# Reading a Binding Surface: A Small Binder on the Ferric Uptake Regulation Protein

The target is the ferric uptake regulation protein from an unclassified *Pseudorhodoferax*, possibly one domain of it.

Target sequence: MPATIFPPRAPCTTELTQRALAMLQRSHKRPTLLRVHLLESLMALDTEKGGATVDELYIHLQQRGTPISVPSIYKVLAELVAAQAIDRHSVEQGPTVFVVRRAAHMTHLVCTGCQAVRSLEASALRKRLLAAAAAEGFEVQDMVFTLRGRCSACAAAPCRPGRRPATQAGRPAPR

Starting binder sequence: MTIMIELYKDKKGKKRYFLYMYDDDDELLKEIEIPSLSEVEKIIEELKKIAKDILVNEFGDNIFILFDIN

Folding the sequences together gives this model.
Amino acid sequence: MPATIFPPRAPCTTELTQRALAMLQRSHKRPTLLRVHLLESLMALDTEKGGATVDELYIHLQQRGTPISVPSIYKVLAELVAAQAIDRHSVEQGPTVFVVRRAAHMTHLVCTGCQAVRSLEASALRKRLLAAAAAEGFEVQDMVFTLRGRCSACAAAPCRPGRRPATQAGRPAPR
Amino acid sequence: MTIMIELYKDKKGKKRYFLYMYDDDDELLKEIEIPSLSEVEKIIEELKKIAKDILVNEFGDNIFILFDIN
Repeated sequence: MPATIFPPRAPCTTELTQRALAMLQRSHKRPTLLRVHLLESLMALDTEKGGATVDELYIHLQQRGTPISVPSIYKVLAELVAAQAIDRHSVEQGPTVFVVRRAAHMTHLVCTGCQAVRSLEASALRKRLLAAAAAEGFEVQDMVFTLRGRCSACAAAPCRPGRRPATQAGRPAPR
Repeated sequence: MTIMIELYKDKKGKKRYFLYMYDDDDELLKEIEIPSLSEVEKIIEELKKIAKDILVNEFGDNIFILFDIN
């Protein structure tokens, strides 16, 4: 249980930092600087909008002054998902959304114009779908809906063709 | 030490393969592009022999294989 890999503690540790450290401890993961900063950014985005994509995490981490490559973000996310510290939800024809572990069923809105992802409360619809599946003798273990369309801002403006998620203008530049 | 293999399709649909090496503090030590699927398959077979743990993840168009090396 050596403390030698912990960065020097700031005199005023934030609640997000303390929660990130607790999550890592429960998952038996060393609290590397990247793991802590990534979890803090994920928790902030999860509280604000219900989850985060890799692009959103990258931008958030850059704004905090944490220089990190996209592959390194994927590496840490993969390890944290495997350790059950966080969850991911794959969306058909959309980006993977990472969330703080909390619920088995989620609904996401994906804007095809700007690629923004948001959570939608859909408990009533979920109950109806579970009932329909049960009537067929099918046991649902989890359920994630993706609704693809345009947000109000994109619907009010011409759709820009070929828009892609922001990863610093594509693969060759970041690598 | 972790070695990560990435398999993905670029925006032109071309399949690309990368190897990354990380220390125990998540610091990237090396990044190498692997020119072919046959070479990446050979590398994966060698890593399977020495890895303590193997983790496979698919994130959209990217597949990541992590090898935990003693």

Every structure and every effect on binding described here is computed by a structural model, not measured; the effects are plausible, but none has been verified.

## The Asp24 turn and the Leu66 strand

The first mutant combines D24L and L66H. Asp24 sits in the loop after the binder's second strand, where its backbone hydrogen-bonds to the target's Arg30. Leu66, in the fifth strand, packs against the target's Glu79.

The pair is expected to hurt badly: a large predicted loss, with no reliable placement of the binder on the target. The starting design remains the best design so far. Histidine is more polar than leucine and may suit a packing position less well, while Asp24's listed contact comes from its backbone, so the contacts do not show why its side chain would matter. Because the two substitutions come together, neither can be blamed.

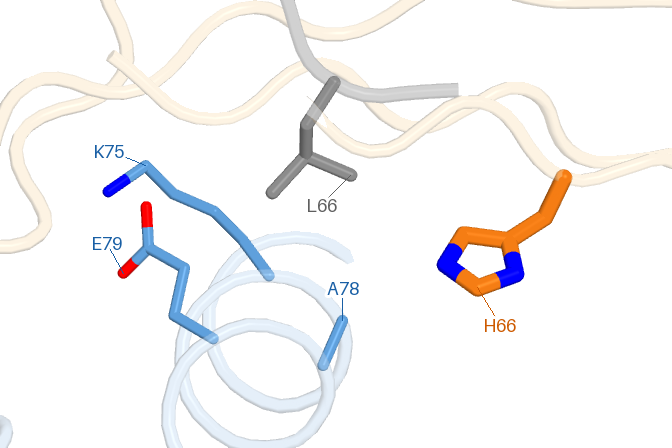
Close-up of L66H, laid onto the earlier design's pose, with the old side chain in gray, the new one in orange and the target's Lys75, Ala78 and Glu79 in blue. Here and below, any dashes link polar atoms that lie close in one sampled model; only those that persist from model to model count as bonds in the text.

## Phe59 and the neighboring third strand

The next mutant carries E31P and F59N. Glu31 lies in the binder's third strand and has no steady contact with the target. Phe59, in the fourth strand, packs on the target's Tyr74, Ala78, Arg88 and Phe98.

This combination is predicted to be severely damaging, and again the model finds no dependable pose. The starting design stays in place. Asparagine offers a small polar group where a large aromatic ring was packing, and proline lacks the backbone N-H that strands commonly use for hydrogen bonding. Either change could contribute; the double mutant cannot separate them.

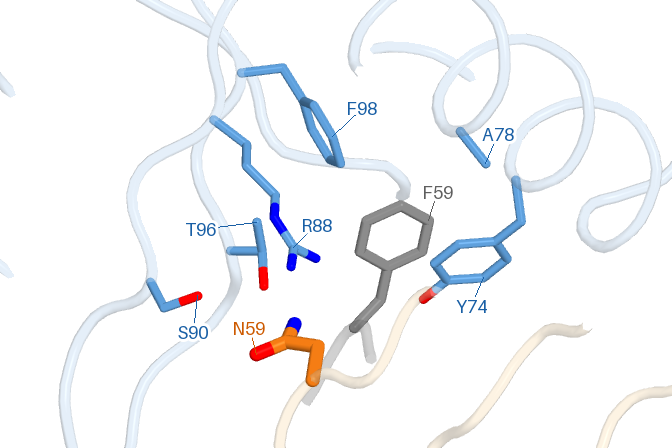
Close-up of F59N, laid onto the earlier design's pose, with the target's Tyr74, Ala78, Arg88, Ser90, Thr96 and Phe98.

## The second strand: Tyr20 and Tyr22

Y20E changes a single residue in the binder's second strand. Tyr20 packs its aromatic side chain on the target's Pro71.

The mutant is expected to be a weaker binder, and the starting design is kept. The predicted pose is too uncertain to assign contacts to Glu20. A likely reason for the loss is that a charged side chain replaces an aromatic one beside a nonpolar proline.

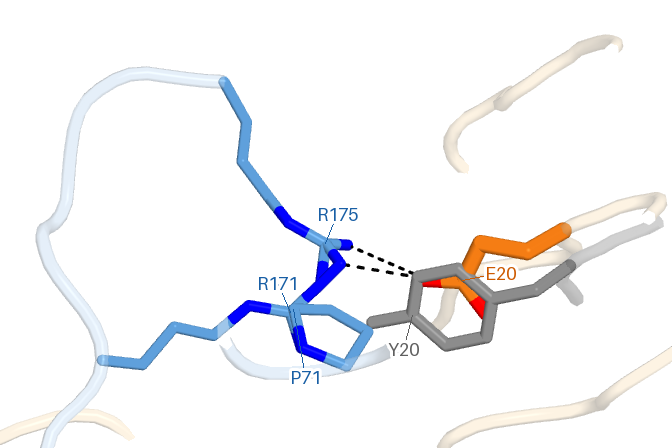
Close-up of Y20E, with the target's Pro71, Arg171 and Arg175.

Two residues along the same strand, Y22F removes one hydroxyl group. Tyr22 hydrogen-bonds to the target's Ser72 and packs on Ser72 and Lys75.

The substitution is predicted to strengthen binding, a plain gain, and the Phe22 design becomes the best design so far. Phe22 still packs on the target's Ser72 and Lys75 and now reaches Pro71 too. Elsewhere, the binder's Asp26 gains a backbone hydrogen bond to the target's Ser72 and packing on Val76, though it loses its packing on Thr32, and Phe59 adds the target's Leu77. A fully nonpolar ring probably suits this packing site better than one carrying a hydroxyl, even at the cost of a hydrogen bond.

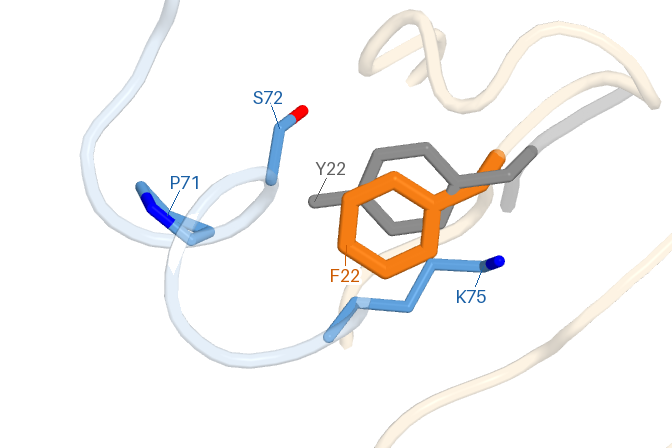
Close-up of Y22F, with the target's Pro71, Ser72 and Lys75.

## Asp53 and Asn62, around the Phe59 strand

The next mutant joins D53S and N62Q. Asp53, in the fourth strand, has no steady contact with the target. Asn62, at the fifth strand, makes only marginal contact with the target's Tyr74.

Together the substitutions give a further predicted gain, and both are carried forward in the new best design. Ser53 still has no steady target contact, whereas Gln62 hydrogen-bonds to the target's Tyr74 and packs on it. The binder's Leu28 also gains packing on the target's Pro71 and Phe59 gains Val81, while Leu66 loses Lys75. Glutamine's longer side chain may explain the firmer contact with Tyr74, but Ser53's share of the gain remains unknown.

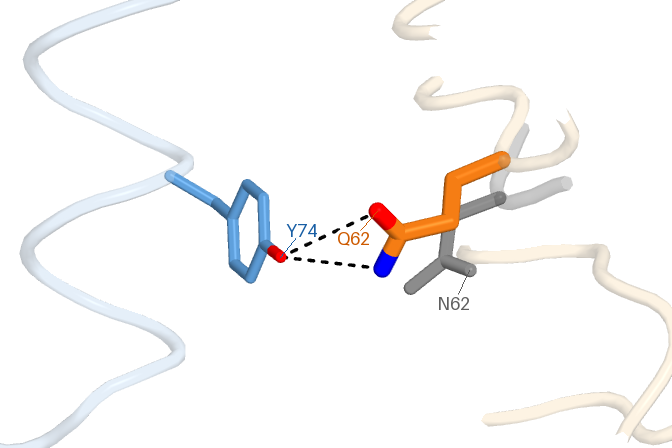
Close-up of N62Q, with the target's Tyr74.

## Two aromatic anchors: Phe22 and Phe59

F22V and F59L are made together. Phe22 packs on the target's Pro71, Ser72 and Lys75. Phe59 now has a broad set of target neighbors: Tyr74, Leu77, Ala78, Val81, Arg88, Thr96 and Phe98.

The mutant is expected to be a far weaker binder, with no trustworthy pose, so the best design so far is unchanged. Both replacements are hydrophobic, but they are smaller and lack an aromatic ring. Lost packing surface is therefore a reasonable explanation, although the result does not show which position matters more.

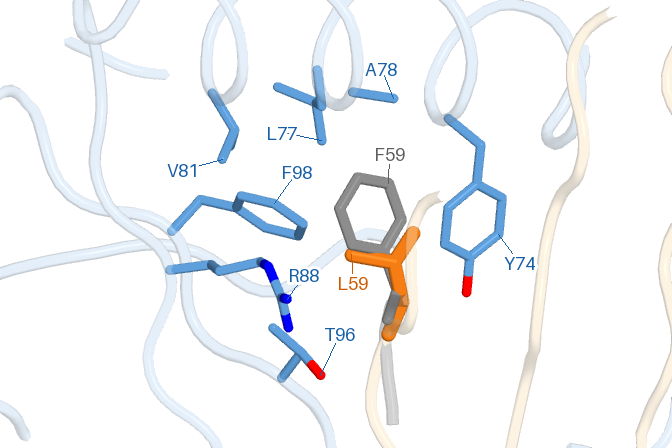
Close-up of F59L, with the target's Tyr74, Leu77, Ala78, Val81, Arg88, Thr96 and Phe98.

## Phe64 against Tyr74

F64Y adds a hydroxyl to a fifth-strand aromatic residue of the binder. Phe64 packs on the target's Tyr74.

Despite its modest size, the substitution brings a large predicted loss, and Phe64 is retained. Tyr64 still packs on the target's Tyr74, but the binder's Leu55 loses its packing on Glu79 and Phe59 loses Thr96. The added polar group may be poorly suited to this site; the listed contacts alone do not account for so large an effect.

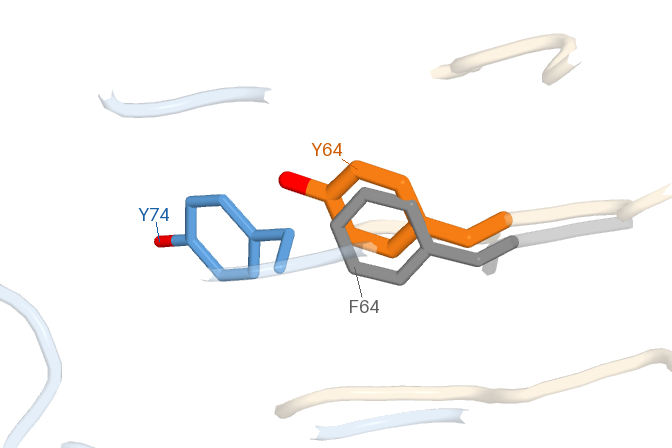
Close-up of F64Y, with the target's Tyr74.

## The acidic loop: Asp26

D26W replaces a small acid in the binder's loop with a large aromatic residue. Asp26 forms salt bridges with the target's Arg35 and Lys75, hydrogen-bonds to Thr32, packs on Leu34 and Val76, and makes a backbone hydrogen bond to Ser72. Its one evident drawback is the like charge of the target's nearby Glu79.

The mutant is predicted to be strongly damaging, and the model cannot place it with confidence. Asp26 stays in the best design so far. Tryptophan carries no negative charge to pair with the target's arginine and lysine, which is a likely source of the loss.

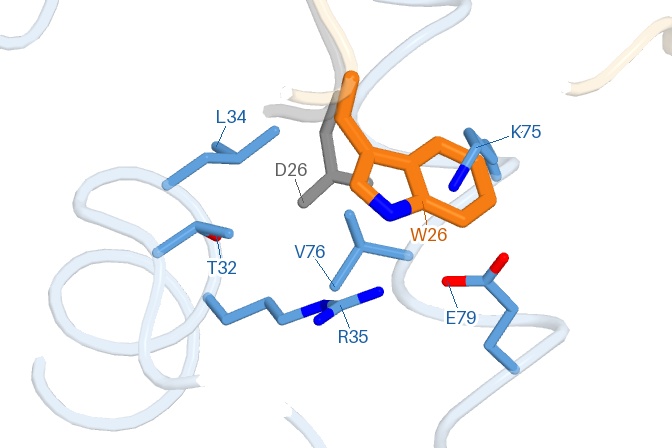
Close-up of D26W, laid onto the earlier design's pose, with the target's Thr32, Leu34, Arg35, Lys75, Val76 and Glu79.

## Leu55 at the edge of the helix contact

L55Q exchanges a hydrophobic residue for a polar one in the binder's fourth strand. Leu55 packs on the target's Glu79 and Ala82.

The substitution is predicted to be tolerated, with binding about the same, but it is not carried forward. Gln55 keeps only faint contact with the target's Ala78, Glu79 and Ala82. This suggests that the packing at position 55 contributes little, or that its loss is offset in a way the contacts do not reveal.

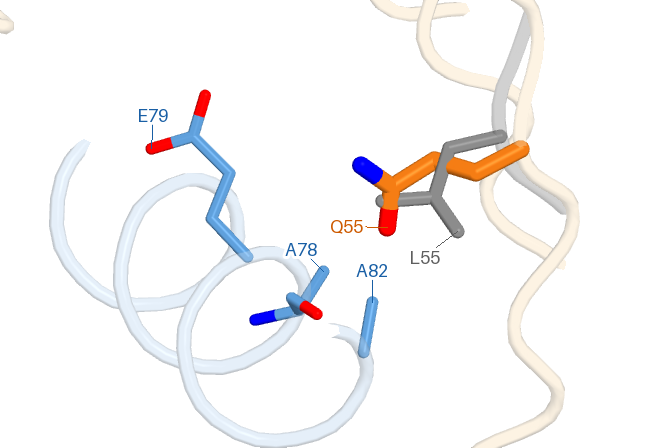
Close-up of L55Q, with the target's Ala78, Glu79 and Ala82.

## Charge at position 26

D26R reverses the charge of the loop residue. As before, Asp26 pairs with the target's Arg35 and Lys75, alongside its hydrogen bonds to Thr32 and, through its backbone, Ser72.

A large predicted loss follows, once more without a confident pose, and the aspartate is kept. Arginine could in principle be attracted to the target's Glu79, but it would also place positive charge near Arg35 and Lys75. Repulsion there, together with the lost salt bridges, is the likely problem.

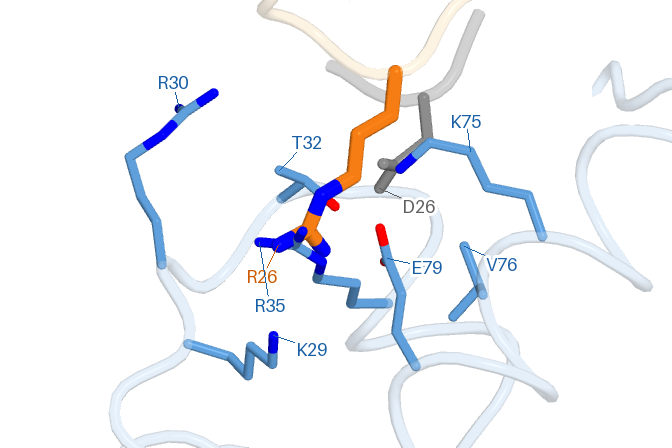
Close-up of D26R, laid onto the earlier design's pose, with the target's Lys29, Arg30, Thr32, Arg35, Lys75, Val76 and Glu79.

## Phe59 and its surroundings

F59Y tests the fourth-strand anchor by itself. Phe59 packs on the target's Tyr74, Leu77, Ala78, Val81, Arg88, Thr96 and Phe98.

The mutant is expected to be a weaker binder, and Phe59 is kept. Tyr59 packs only on the target's Tyr74 and Thr96. The binder's Asn57 gains a hydrogen bond to the target's Arg88 and Leu66 regains packing on Lys75, but Gly60 loses its backbone hydrogen bond to Thr96. The hydroxyl probably fits this largely hydrophobic site less well.

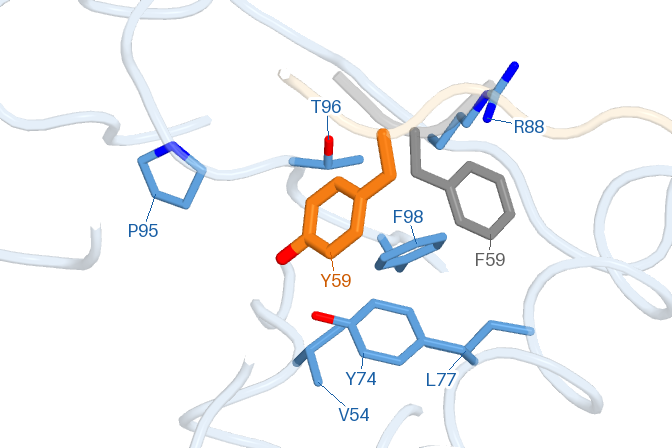
Close-up of F59Y, with the target's Val54, Tyr74, Leu77, Arg88, Pro95, Thr96 and Phe98.

Y20F and F59S are then combined. Tyr20 packs on the target's Pro71, and Phe59 has the same wide set of contacts as before.

This pair carries a large predicted loss, leaving the best design so far unchanged. The binder settles in a different pose: Phe20 has no steady target contact, and Ser59 only grazes the target's Ala3 and Thr4. Serine's small polar side chain cannot replace the packing of a phenylalanine ring, though the individual effect of Y20F remains unresolved.

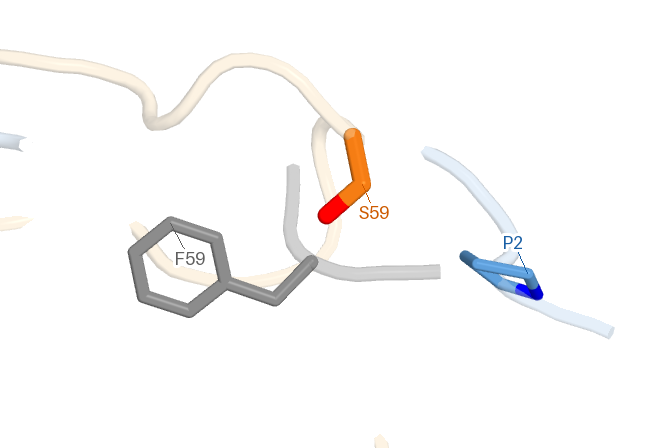
Close-up of F59S, with the old binder laid onto the new pose and the target's Pro2.

## The fifth strand: Leu66 and Phe64

L66K puts a positive charge in the fifth strand. Leu66 packs on the target's Ala78 and Glu79.

The substitution is predicted to weaken binding, and leucine is retained. Lys66 does form a salt bridge with the target's Glu79 and packs on Glu79 and Lys75, but the contact with Ala78 disappears. The binder's Glu6 and Tyr8 gain contacts with the target's Arg171, while Phe59 loses Leu77. Placing a lysine beside the target's Lys75 may cost more than the new salt bridge returns.

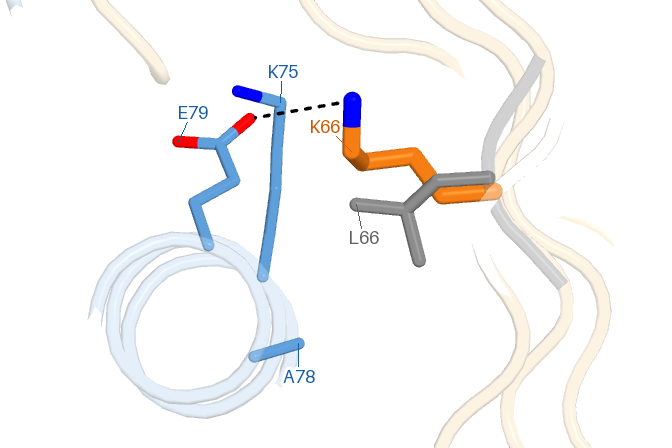
Close-up of L66K, with the target's Lys75, Ala78 and Glu79.

F64G removes the entire side chain that packs on the target's Tyr74.

A plain loss is predicted, and Phe64 stays. Gly64 has no steady target contact. The binder's Glu27, Leu55 and Asn57 gain contacts with the target's Leu34, Ala78 and Arg88 respectively, but Met4 loses Lys75, Phe59 loses Val81 and Leu66 loses Ala78. The missing aromatic surface is the simplest explanation.

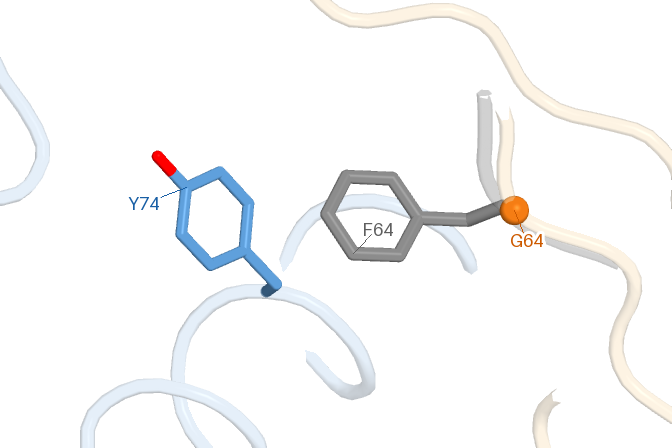
Close-up of F64G, with the target's Tyr74.

## Phe22 beside Ser72

F22H keeps an aromatic ring in the second strand but makes it more polar. Phe22 packs on the target's Pro71, Ser72 and Lys75.

The mutant is expected to be a much weaker binder, so phenylalanine remains. His22 keeps all three packing contacts and adds a hydrogen bond to the target's Ser72. Leu66 also gains Lys75, but the binder's Leu28 loses Pro71 and Phe59 loses both Val81 and Thr96. The site seems to favor a nonpolar ring over an extra hydrogen bond.

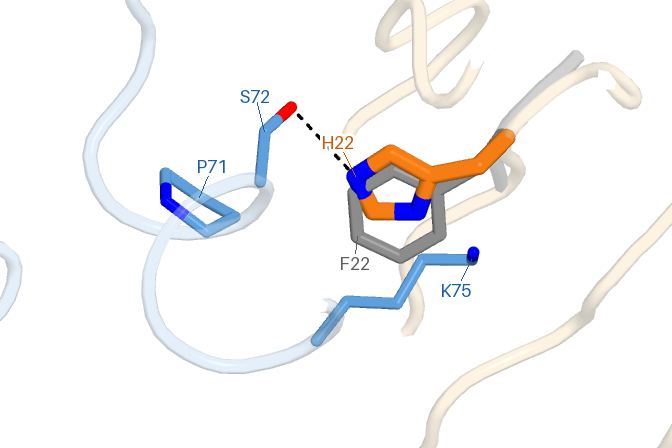
Close-up of F22H, with the target's Pro71, Ser72 and Lys75.

## The fourth strand: Val56, Asn57 and Phe59

V56P and F59Y are made together. Val56 has no steady target contact, while its near neighbor Phe59 packs across the target's helix and strands.

The combination brings a large predicted loss and no confident pose; neither substitution is kept. F59Y alone, in the same design, is predicted to cause a smaller loss, so V56P probably adds harm. Proline's missing backbone N-H may disturb the strand that presents Phe59.

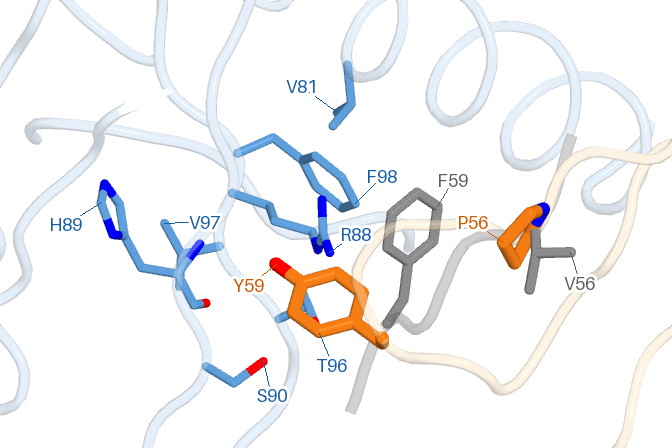
Close-up of V56P and F59Y, laid onto the earlier design's pose, with the target's Val81, Arg88, His89, Ser90, Thr96, Val97 and Phe98.

N57Q lengthens a polar side chain in the same strand. Asn57 packs on the target's Ala78.

The substitution is predicted to be advantageous, a plain gain, and Gln57 enters the best design so far. It packs on the target's Val81 as well as Ala78. The longer side chain probably allows this extra contact while remaining uncharged.

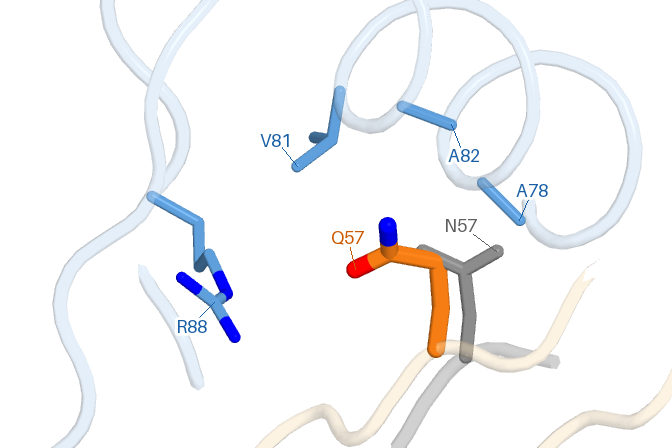
Close-up of N57Q, with the target's Ala78, Val81, Ala82 and Arg88.

## The complete interface

This last mutant is the best overall. It carries Y22F, D53S, N62Q and N57Q, and is expected to be a far stronger binder than the starting design.

Final binder sequence: MTIMIELYKDKKGKKRYFLYMFDDDDELLKEIEIPSLSEVEKIIEELKKIAKSILVQEFGDQIFILFDIN

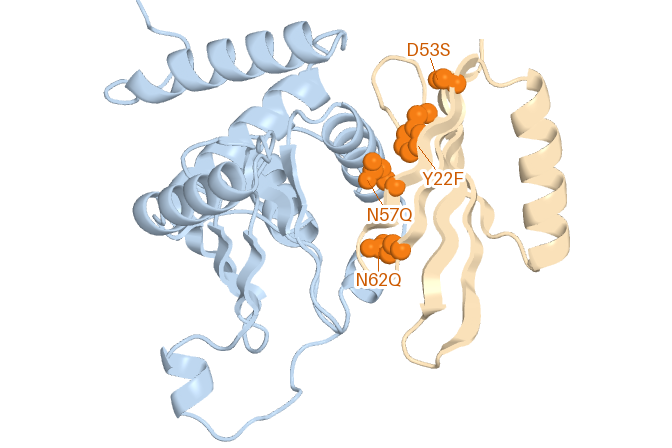
The whole final complex, with the target in pale blue, the binder in pale orange and the side chains that differ from the start as orange spheres.

## What this target wants from a binder

The predictions favor phenylalanine at binder positions 22, 59 and 64. At 22 it packs beside the target's Pro71, Ser72 and Lys75, and both tyrosine and histidine fare worse there despite their hydrogen bonds to Ser72. At 59 it spans the target's helix and strands; tyrosine alone weakens the prediction, while leucine, serine and asparagine appear only in losing pairs. At 64 it meets the target's Tyr74, and neither tyrosine nor glycine is an adequate substitute.

Position 26 favors a negative charge facing the target's Arg35 and Lys75; neutral tryptophan and positive arginine are both strongly disfavored. Position 66 favors leucine over lysine, with histidine untested on its own. Tyrosine at 20 is preferred to glutamate, but phenylalanine there has not been isolated.

Glutamine is favored over asparagine at 57, where it reaches the target's Ala78 and Val81. At 62 it contacts Tyr74, though its benefit is not separated from that of D53S. Position 55 appears more forgiving, accepting leucine or glutamine.

The predictions advise against adding polarity to the phenylalanine sites, removing the acid at 26, or placing proline at 56. Proline at 31 is also suspect, but that evidence comes only from a pair.